Designing a nanobody against a DUF2314 protein

How do you cover a greasy patch that has charges of both signs around it? That is the problem on this DUF2314 domain-containing protein from Agrilactobacillus, where tryptophan, methionine and isoleucine side chains lie among lysines and acids. Burying the nonpolar groups is favorable, but stripping water from a charge is costly unless it finds a partner.

Here is the target: MAYTLLNRTTLEKADHPSELQLATIDDKMTMVKLGFKAADGSLERMWVKVEAINGDQYRGKLINIPDRIEGLSEGDELNFTKDNIIAINNPQITYECKCADA

And here is our starting nanobody: QVQLVESGGGLVQPRGSLRLSCAASGFKRGILAVSWYRQAPGKEREMVSTIFGRLGSTNYSDSVKGRFTISRDNAKNTVYLHMNSLKPEDTAVYYCNALSRDGYPWGQGTQVTVSS

Structure prediction before any mutation:
Amino acid sequence: MAYTLLNRTTLEKADHPSELQLATIDDKMTMVKLGFKAADGSLERMWVKVEAINGDQYRGKLINIPDRIEGLSEGDELNFTKDNIIAINNPQITYECKCADA
Amino acid sequence: QVQLVESGGGLVQPRGSLRLSCAASGFKRGILAVSWYRQAPGKEREMVSTIFGRLGSTNYSDSVKGRFTISRDNAKNTVYLHMNSLKPEDTAVYYCNALSRDGYPWGQGTQVTVSS
């Protein structure tokens, strides 16, 4: 078993969402990126479709096929917190800064 | 190089139907999500519908829910937008966009015009 989730506060600030951006997360449209650290220290950044928000806890389904994390599959349900979220994509929201670069 | 190409736009009468296609090429590691957007003259681009993952869960903007259906044909590497009960306010250029490990491309758009 197979991974831990990174805490976004261990990353450079330019690379993770503000509290205001985190407040835009919904359980309809939003995908979030999480960092999956394997036991060997390797890191895989993958997207999760948010399915439920309950207070401080989020539940979602993995939409990547993992390259490195054994025992984890596309569609698996995950629990996480705001501290695990390193990027946000909501198709209904226009992000001003870097969206045109994608 | 990853690429999306939209097709299927045209002129249609109110309450008519159209099917738009978003054909994908060059994606080596698959597509994580595909969204349709639309932009009418003088308006901001808005999301219409998204299909998530290969498992195919879907969501829609409130303005099209119940009238439009997004679907995916993995064998053809193509995402469709089935538009029914079309209204003049659906007139816009329709774009598809992909979230993928290979890039985040946009198509060039296809025009849909619903005559009054």

Every structure and every effect on binding comes from a computer prediction of the interface, not from measurement. Numbering runs sequentially along each chain, without an antibody scheme. Mutations are always in the binder, and each variant is built on and compared with the best design so far, which we call the template.

1. We evaluate V34I with R101N, and this binder is predicted to bind about as strongly as the template. Position 34, in CDR1, has no lasting contact with either side chain. In CDR3, Arg101 forms salt bridges to the target's Glu44 and Asp67, whereas asparagine only grazes target Asn64. Giving up those bridges carries no evident net cost, and the template stays.

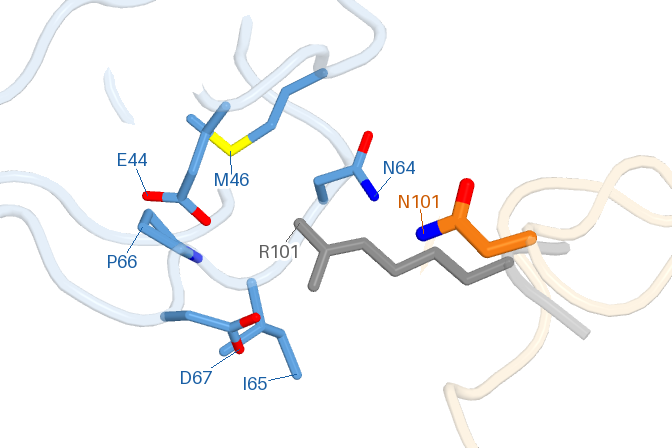
R101N near target Glu44, Asn64 and Asp67, with the old side chain gray, the new one orange and target residues blue. Throughout, dashed lines are the polar contacts of just the one model drawn; some don't hold up in repeat predictions, and the text doesn't count them.

2. Swapped into the template, L32Y, F52H and N59M greatly impair predicted binding. Leu32 in CDR1 normally rests on the target's Trp47, Ile63 and Asn64. In CDR2, Phe52 covers target Met29, Met31 and Lys49, while Asn59 touches Met29 and hydrogen-bonds to the backbone of target Lys28. The variant has no reliable pose, so we cannot apportion the blame.

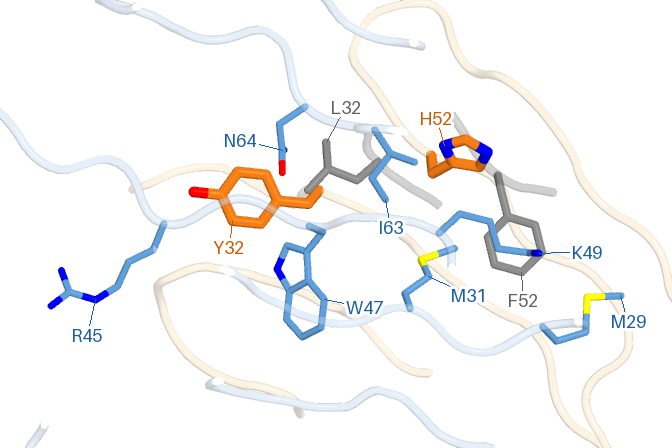
L32Y and F52H among target Met29, Met31, Trp47, Lys49 and Ile63.

3. Under L32V, N59M and L99K, predicted affinity goes down sharply, with no dependable pose. Leu99 in CDR3 lies against the target's Met31 and Trp47, so lysine would bring a charge into nonpolar surroundings. Valine shortens the reach of position 32, and methionine cannot make Asn59's side-chain hydrogen bond. Any of these could contribute.

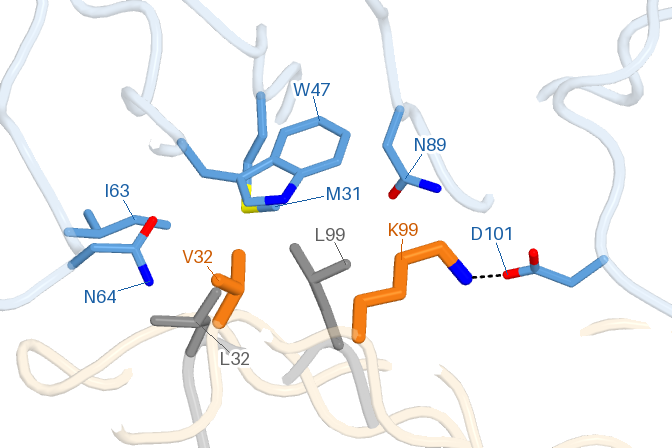
L32V and L99K near target Met31, Trp47, Ile63 and Asn64.

4. Next we flag F52A, probably a looser binder than the template. Alanine removes the ring that covers the target's Met29, Met31 and Lys49, and the binder no longer settles into a clear position. With only one mutation involved, we can infer that the bulk of this side chain helps seat the nanobody.

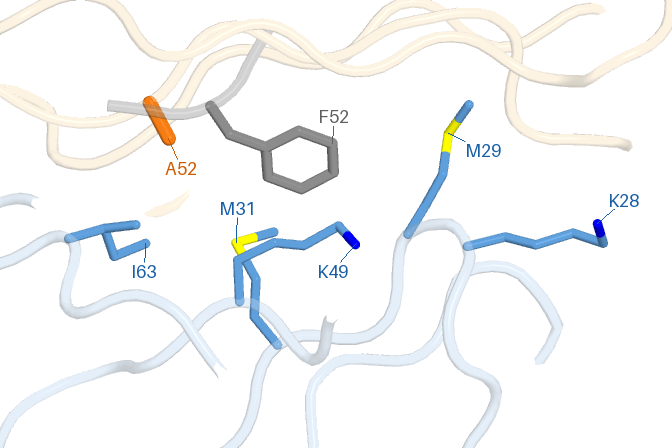
F52A facing target Met29, Met31 and Lys49.

5. We compute L32R, S35E and L99V against the template, and the outcome is strongly negative for binding. Arginine puts a charge where Leu32 meets target Trp47, and valine trims the side chain beside target Met31. Glutamate adds another charge in CDR1, where Ser35 only brushes target Pro91. Poorer nonpolar packing is a plausible cause, though no trustworthy pose emerges to check it.

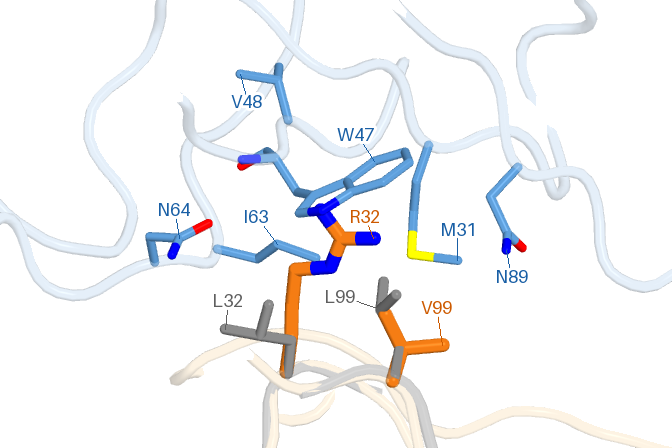
L32R and L99V overlaid on the template's pose, near target Met31, Trp47 and Ile63.

6. With F52M and R54Y, the binder is expected to bind about as strongly as the template. Met52 keeps target Lys49 and reaches Ile63, but leaves Met29 and Met31. In CDR2, Tyr54 retains arginine's packing on target Ile65 and its backbone hydrogen bond to Glu74, while losing the salt bridge to that glutamate. The binder's Leu55 now packs on Glu74 and hydrogen-bonds to it through the backbone, which may compensate. We keep the template.

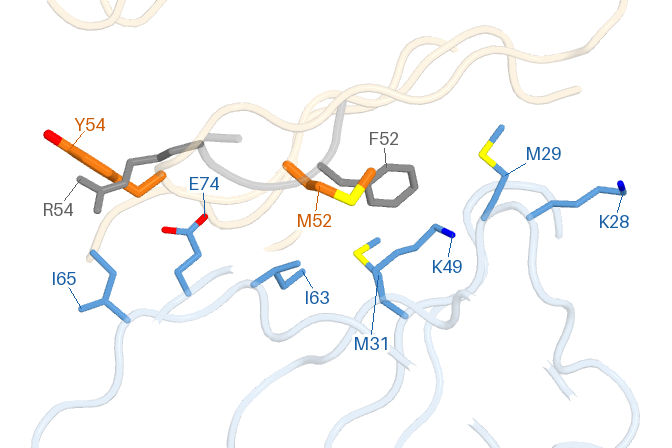
F52M and R54Y with target Met29, Met31, Lys49, Ile63, Ile65 and Glu74.

7. Placed in the template, R54L impairs modelled binding. Leucine packs against the target's Ile65 and Glu74, and the backbone hydrogen bond survives. What disappears is the salt bridge, which suggests that packing alone does not replace a positive partner for Glu74.

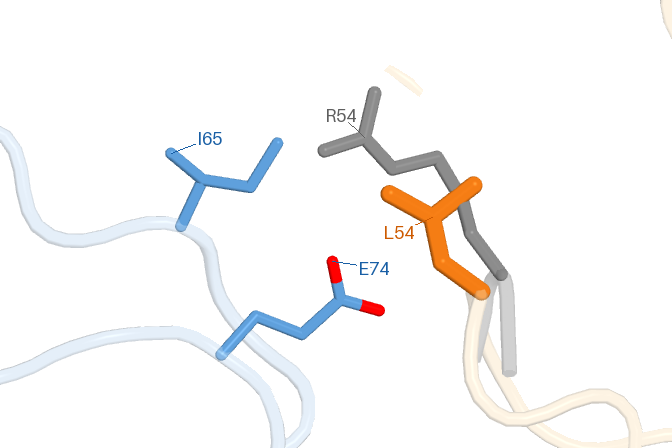
R54L beside target Ile65 and Glu74.

8. Under G53N and N59D, computed affinity falls steeply, and the pose becomes uncertain. Gly53 in CDR2 barely meets target Glu74, but glycine permits backbone shapes that other residues may strain to adopt. Aspartate, unlike Asn59, cannot donate a hydrogen bond to the backbone carbonyl of target Lys28. We cannot separate the two effects.

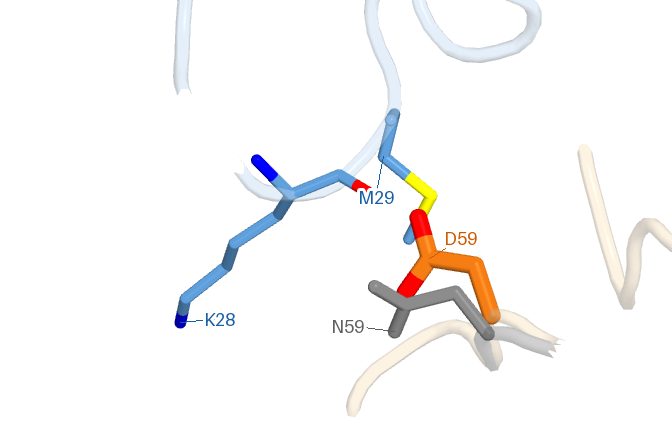
N59D overlaid on the template's pose, near target Lys28 and Met29.

9. We flag R101N on its own, and it is probably tighter than the template in the prediction. The salt bridges to target Glu44 and Asp67 give way to glancing contacts with Trp47 and Asn64, which hardly explains a gain. Perhaps the bridges do not repay the cost of confining a long, charged side chain, and V34I may have masked the benefit earlier. This variant becomes the template.

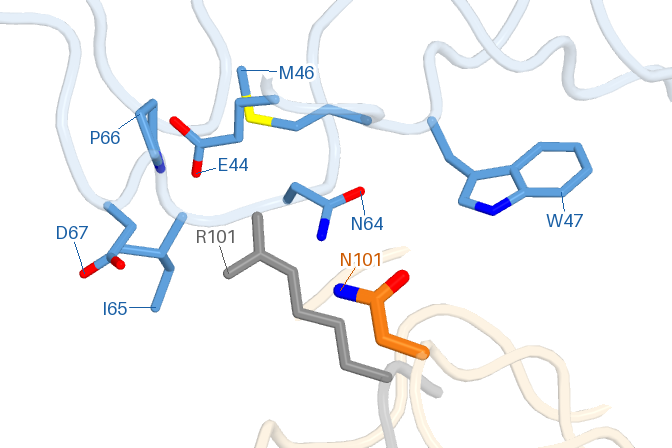
R101N among target Glu44, Trp47, Asn64 and Asp67.

10. Computed against that template, R29Q with S35F is negative for binding. In CDR1, Arg29 lightly touches the target's Ile65 and Asp67, and glutamine holds no contact. Phe35 packs on target Met31 and Pro91, far more than serine does, but the binder's Thr50 loses its own contact with Pro91. The ring may be displacing a neighbor, although R29Q could also be responsible.

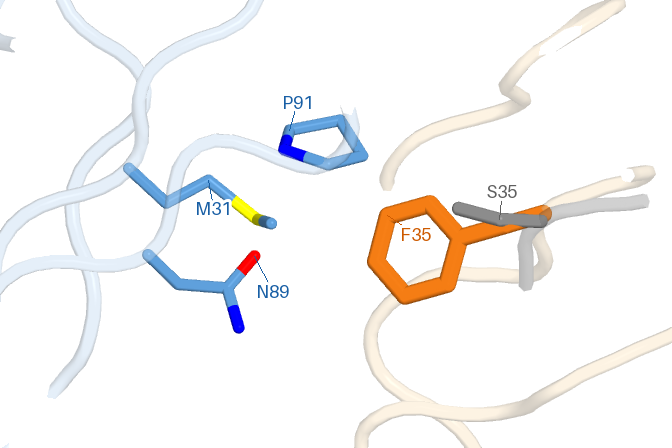
S35F near target Met31, Asn89 and Pro91.

11. We evaluate L32Y with S35R, and this binder is predicted to bind far more weakly than the template. No convincing pose is found. Tyrosine may be too large for Leu32's place against target Trp47 and Ile63, and arginine may crowd target Pro91. Every replacement of Leu32 so far has fared badly, but always in company with other mutations.

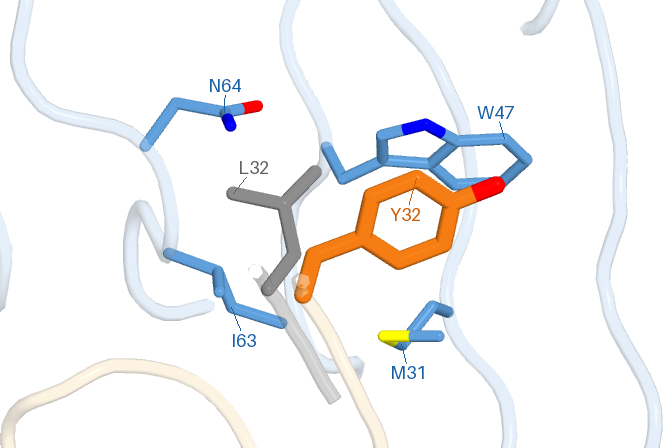
L32Y against target Trp47, Ile63 and Asn64.

12. Swapped in together, R54Y and Y104T weaken predicted binding. Tyr54 keeps the packing and backbone hydrogen bond with target Glu74, but loses the salt bridge and the contact with Ile65. In CDR3, Tyr104 skims the target's Lys33, Trp47, Asp101 and Ala102, while threonine holds on to none of them. Either loss could matter.

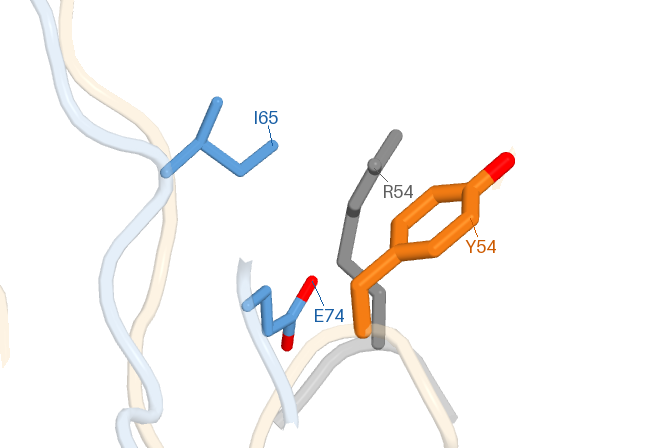
R54Y next to target Ile65 and Glu74.

13. Under S57E, predicted affinity goes up. Ser57 in CDR2 has no stable contact, whereas glutamate reaches the target's Lys49 and forms a salt bridge. It also comes close to target Glu51, but the attraction apparently outweighs that repulsion. Elsewhere, the binder's Arg29 gains a hydrogen bond to the backbone of target Ile65. We carry Glu57 forward.

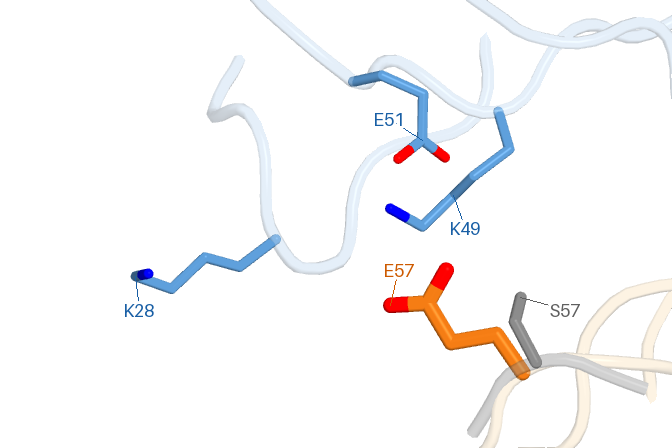
S57E with target Lys28, Lys49 and Glu51.

14. Now we flag R54Y alone, probably a looser binder than the template. Tyrosine preserves the packing on target Ile65 and Glu74 and the backbone hydrogen bond, but not the salt bridge. The binder's Arg29 also loses its links to target Glu44 and Ile65, and Asn101 its hydrogen bond to target Asn64. As with leucine, the missing charge seems costly. The earlier tie involving Tyr54 came with F52M and extra contacts from Leu55.

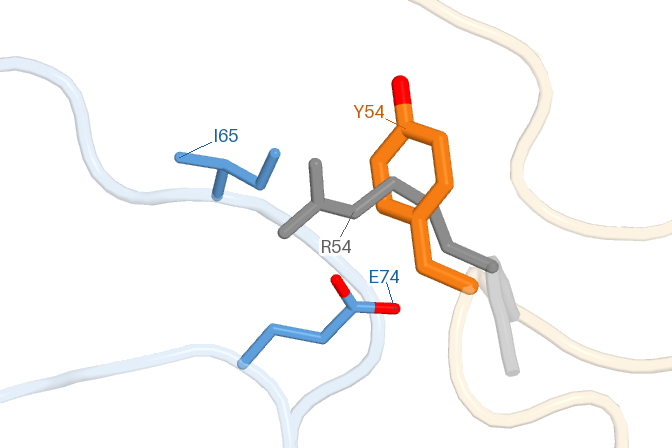
R54Y alongside target Ile65 and Glu74.

15. We compute T50Y with E57H, and the result is strongly negative for binding. Thr50 in CDR2 sits against target Pro91, where tyrosine may not fit. Histidine removes the negative charge that pairs with target Lys49. Without a credible pose, both explanations remain conjecture.

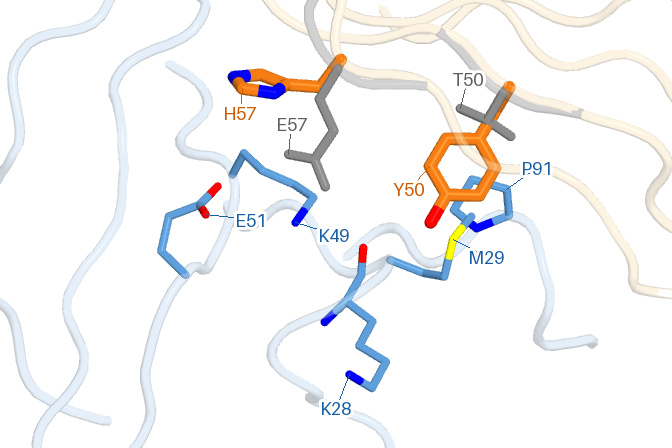
T50Y and E57H overlaid on the template's pose, near target Lys49, Glu51 and Pro91.

16. Evaluated with L55I and L99F, the binder is predicted to bind more strongly than the template. In CDR2, Leu55 has no persistent contact, but isoleucine packs on the target's Lys61 and Ile63, and Glu57 now packs on target Lys49. Phe99 meets the same target residues as leucine, Met31, Trp47 and Asn89, perhaps filling the space better. The pair succeeds even though Arg29 loses target Glu44 and Ile65, and Arg54 also leaves Ile65. Both mutations join the template.

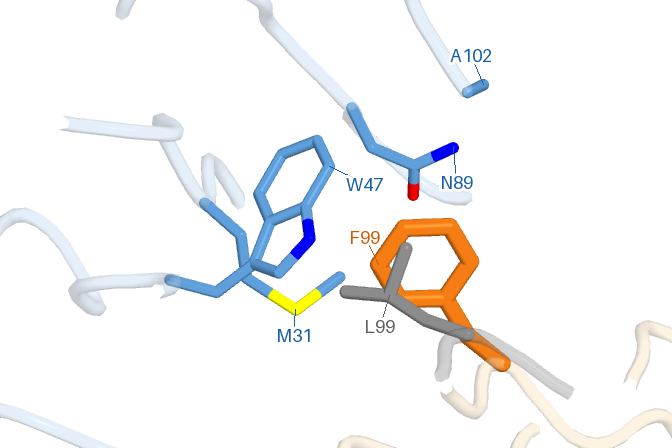
L99F against target Met31, Trp47 and Asn89.

17. Introduced together, G53M, G56P and Y104M boost modelled binding. Met104 packs on target Ala100, where tyrosine in this template has no firm contact. Neither Met53 nor Pro56 holds on to the target, but replacing glycines may stiffen or reshape CDR2. Consistent with that, Arg54 gains packing on target Ile63 and Ile65 while losing its backbone hydrogen bond to Glu74, and Ile55 takes over from Glu57 in packing on target Lys49. We keep all three, without knowing which matters most.

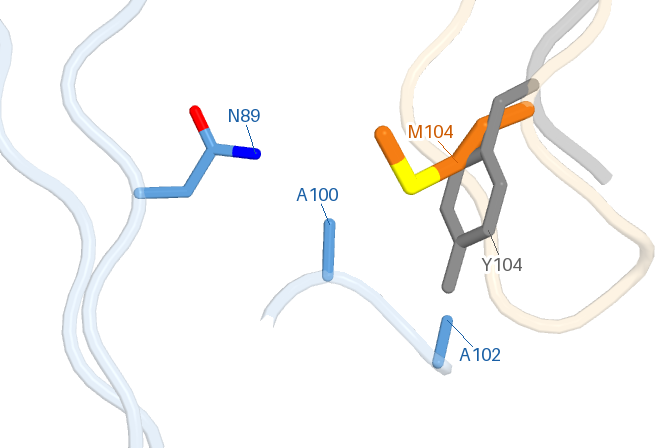
Y104M near target Asn89, Ala100 and Ala102.

18. Under N59W, expected affinity goes down. Tryptophan still packs on target Met29, but the hydrogen bond to the backbone of Lys28 is gone, and the binder's framework Tyr37 stops packing on target Pro91. A small hydrogen-bonding side chain appears to suit this spot better than a large ring, so Asn59 stays.

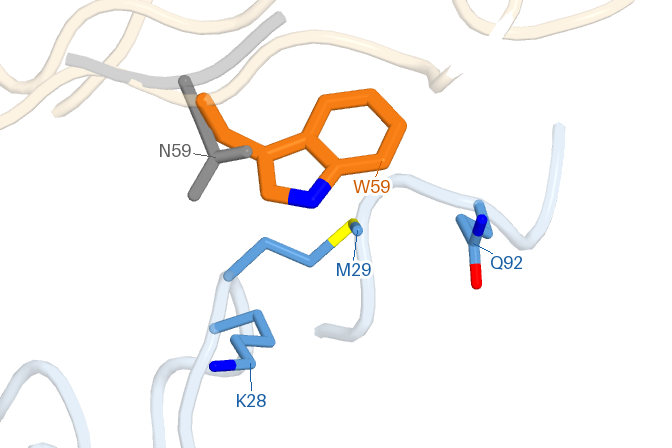
N59W near target Lys28, Met29 and Gln92.

The best design is therefore variant 17, carrying G53M, L55I, G56P, S57E, L99F, R101N and Y104M. It is predicted to bind far better than the starting nanobody, with a confidently modelled interface.

Here is its sequence: QVQLVESGGGLVQPRGSLRLSCAASGFKRGILAVSWYRQAPGKEREMVSTIFMRIPETNYSDSVKGRFTISRDNAKNTVYLHMNSLKPEDTAVYYCNAFSNDGMPWGQGTQVTVSS

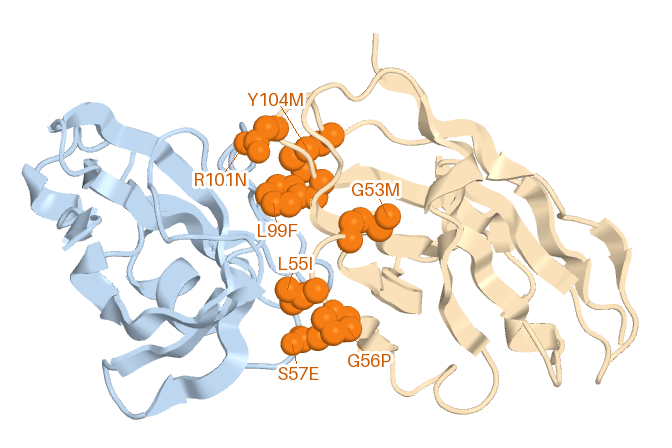
The final complex, with the target pale blue, the binder pale orange and side chains that differ from the start as orange spheres.

So what does this target want? The predictions favor nonpolar side chains over its Met29, Met31, Trp47 and Ile63, supplied by the binder's Leu32, Ala33, Phe52, Ile55 and Phe99. Framework Tyr37 and Met47 hold target Pro91, and Met104 adds a contact with target Ala100.

Around that core, they favor specific polar partners. The binder's Arg54 pairs with target Glu74, and Glu57 with target Lys49 and Lys61. Small amides suit positions 59 and 101, hydrogen-bonding to the target's Lys28 backbone and Asn64, respectively.

The predictions argue against stripping the bulk from position 52, removing the charge at 54 or putting a large ring at 59. More tentatively, since these mutations came in groups, they discourage replacing Leu32, charging position 99 or enlarging 35 and 50. And as Arg101 shows, a salt bridge in the model is not reason enough to keep a residue.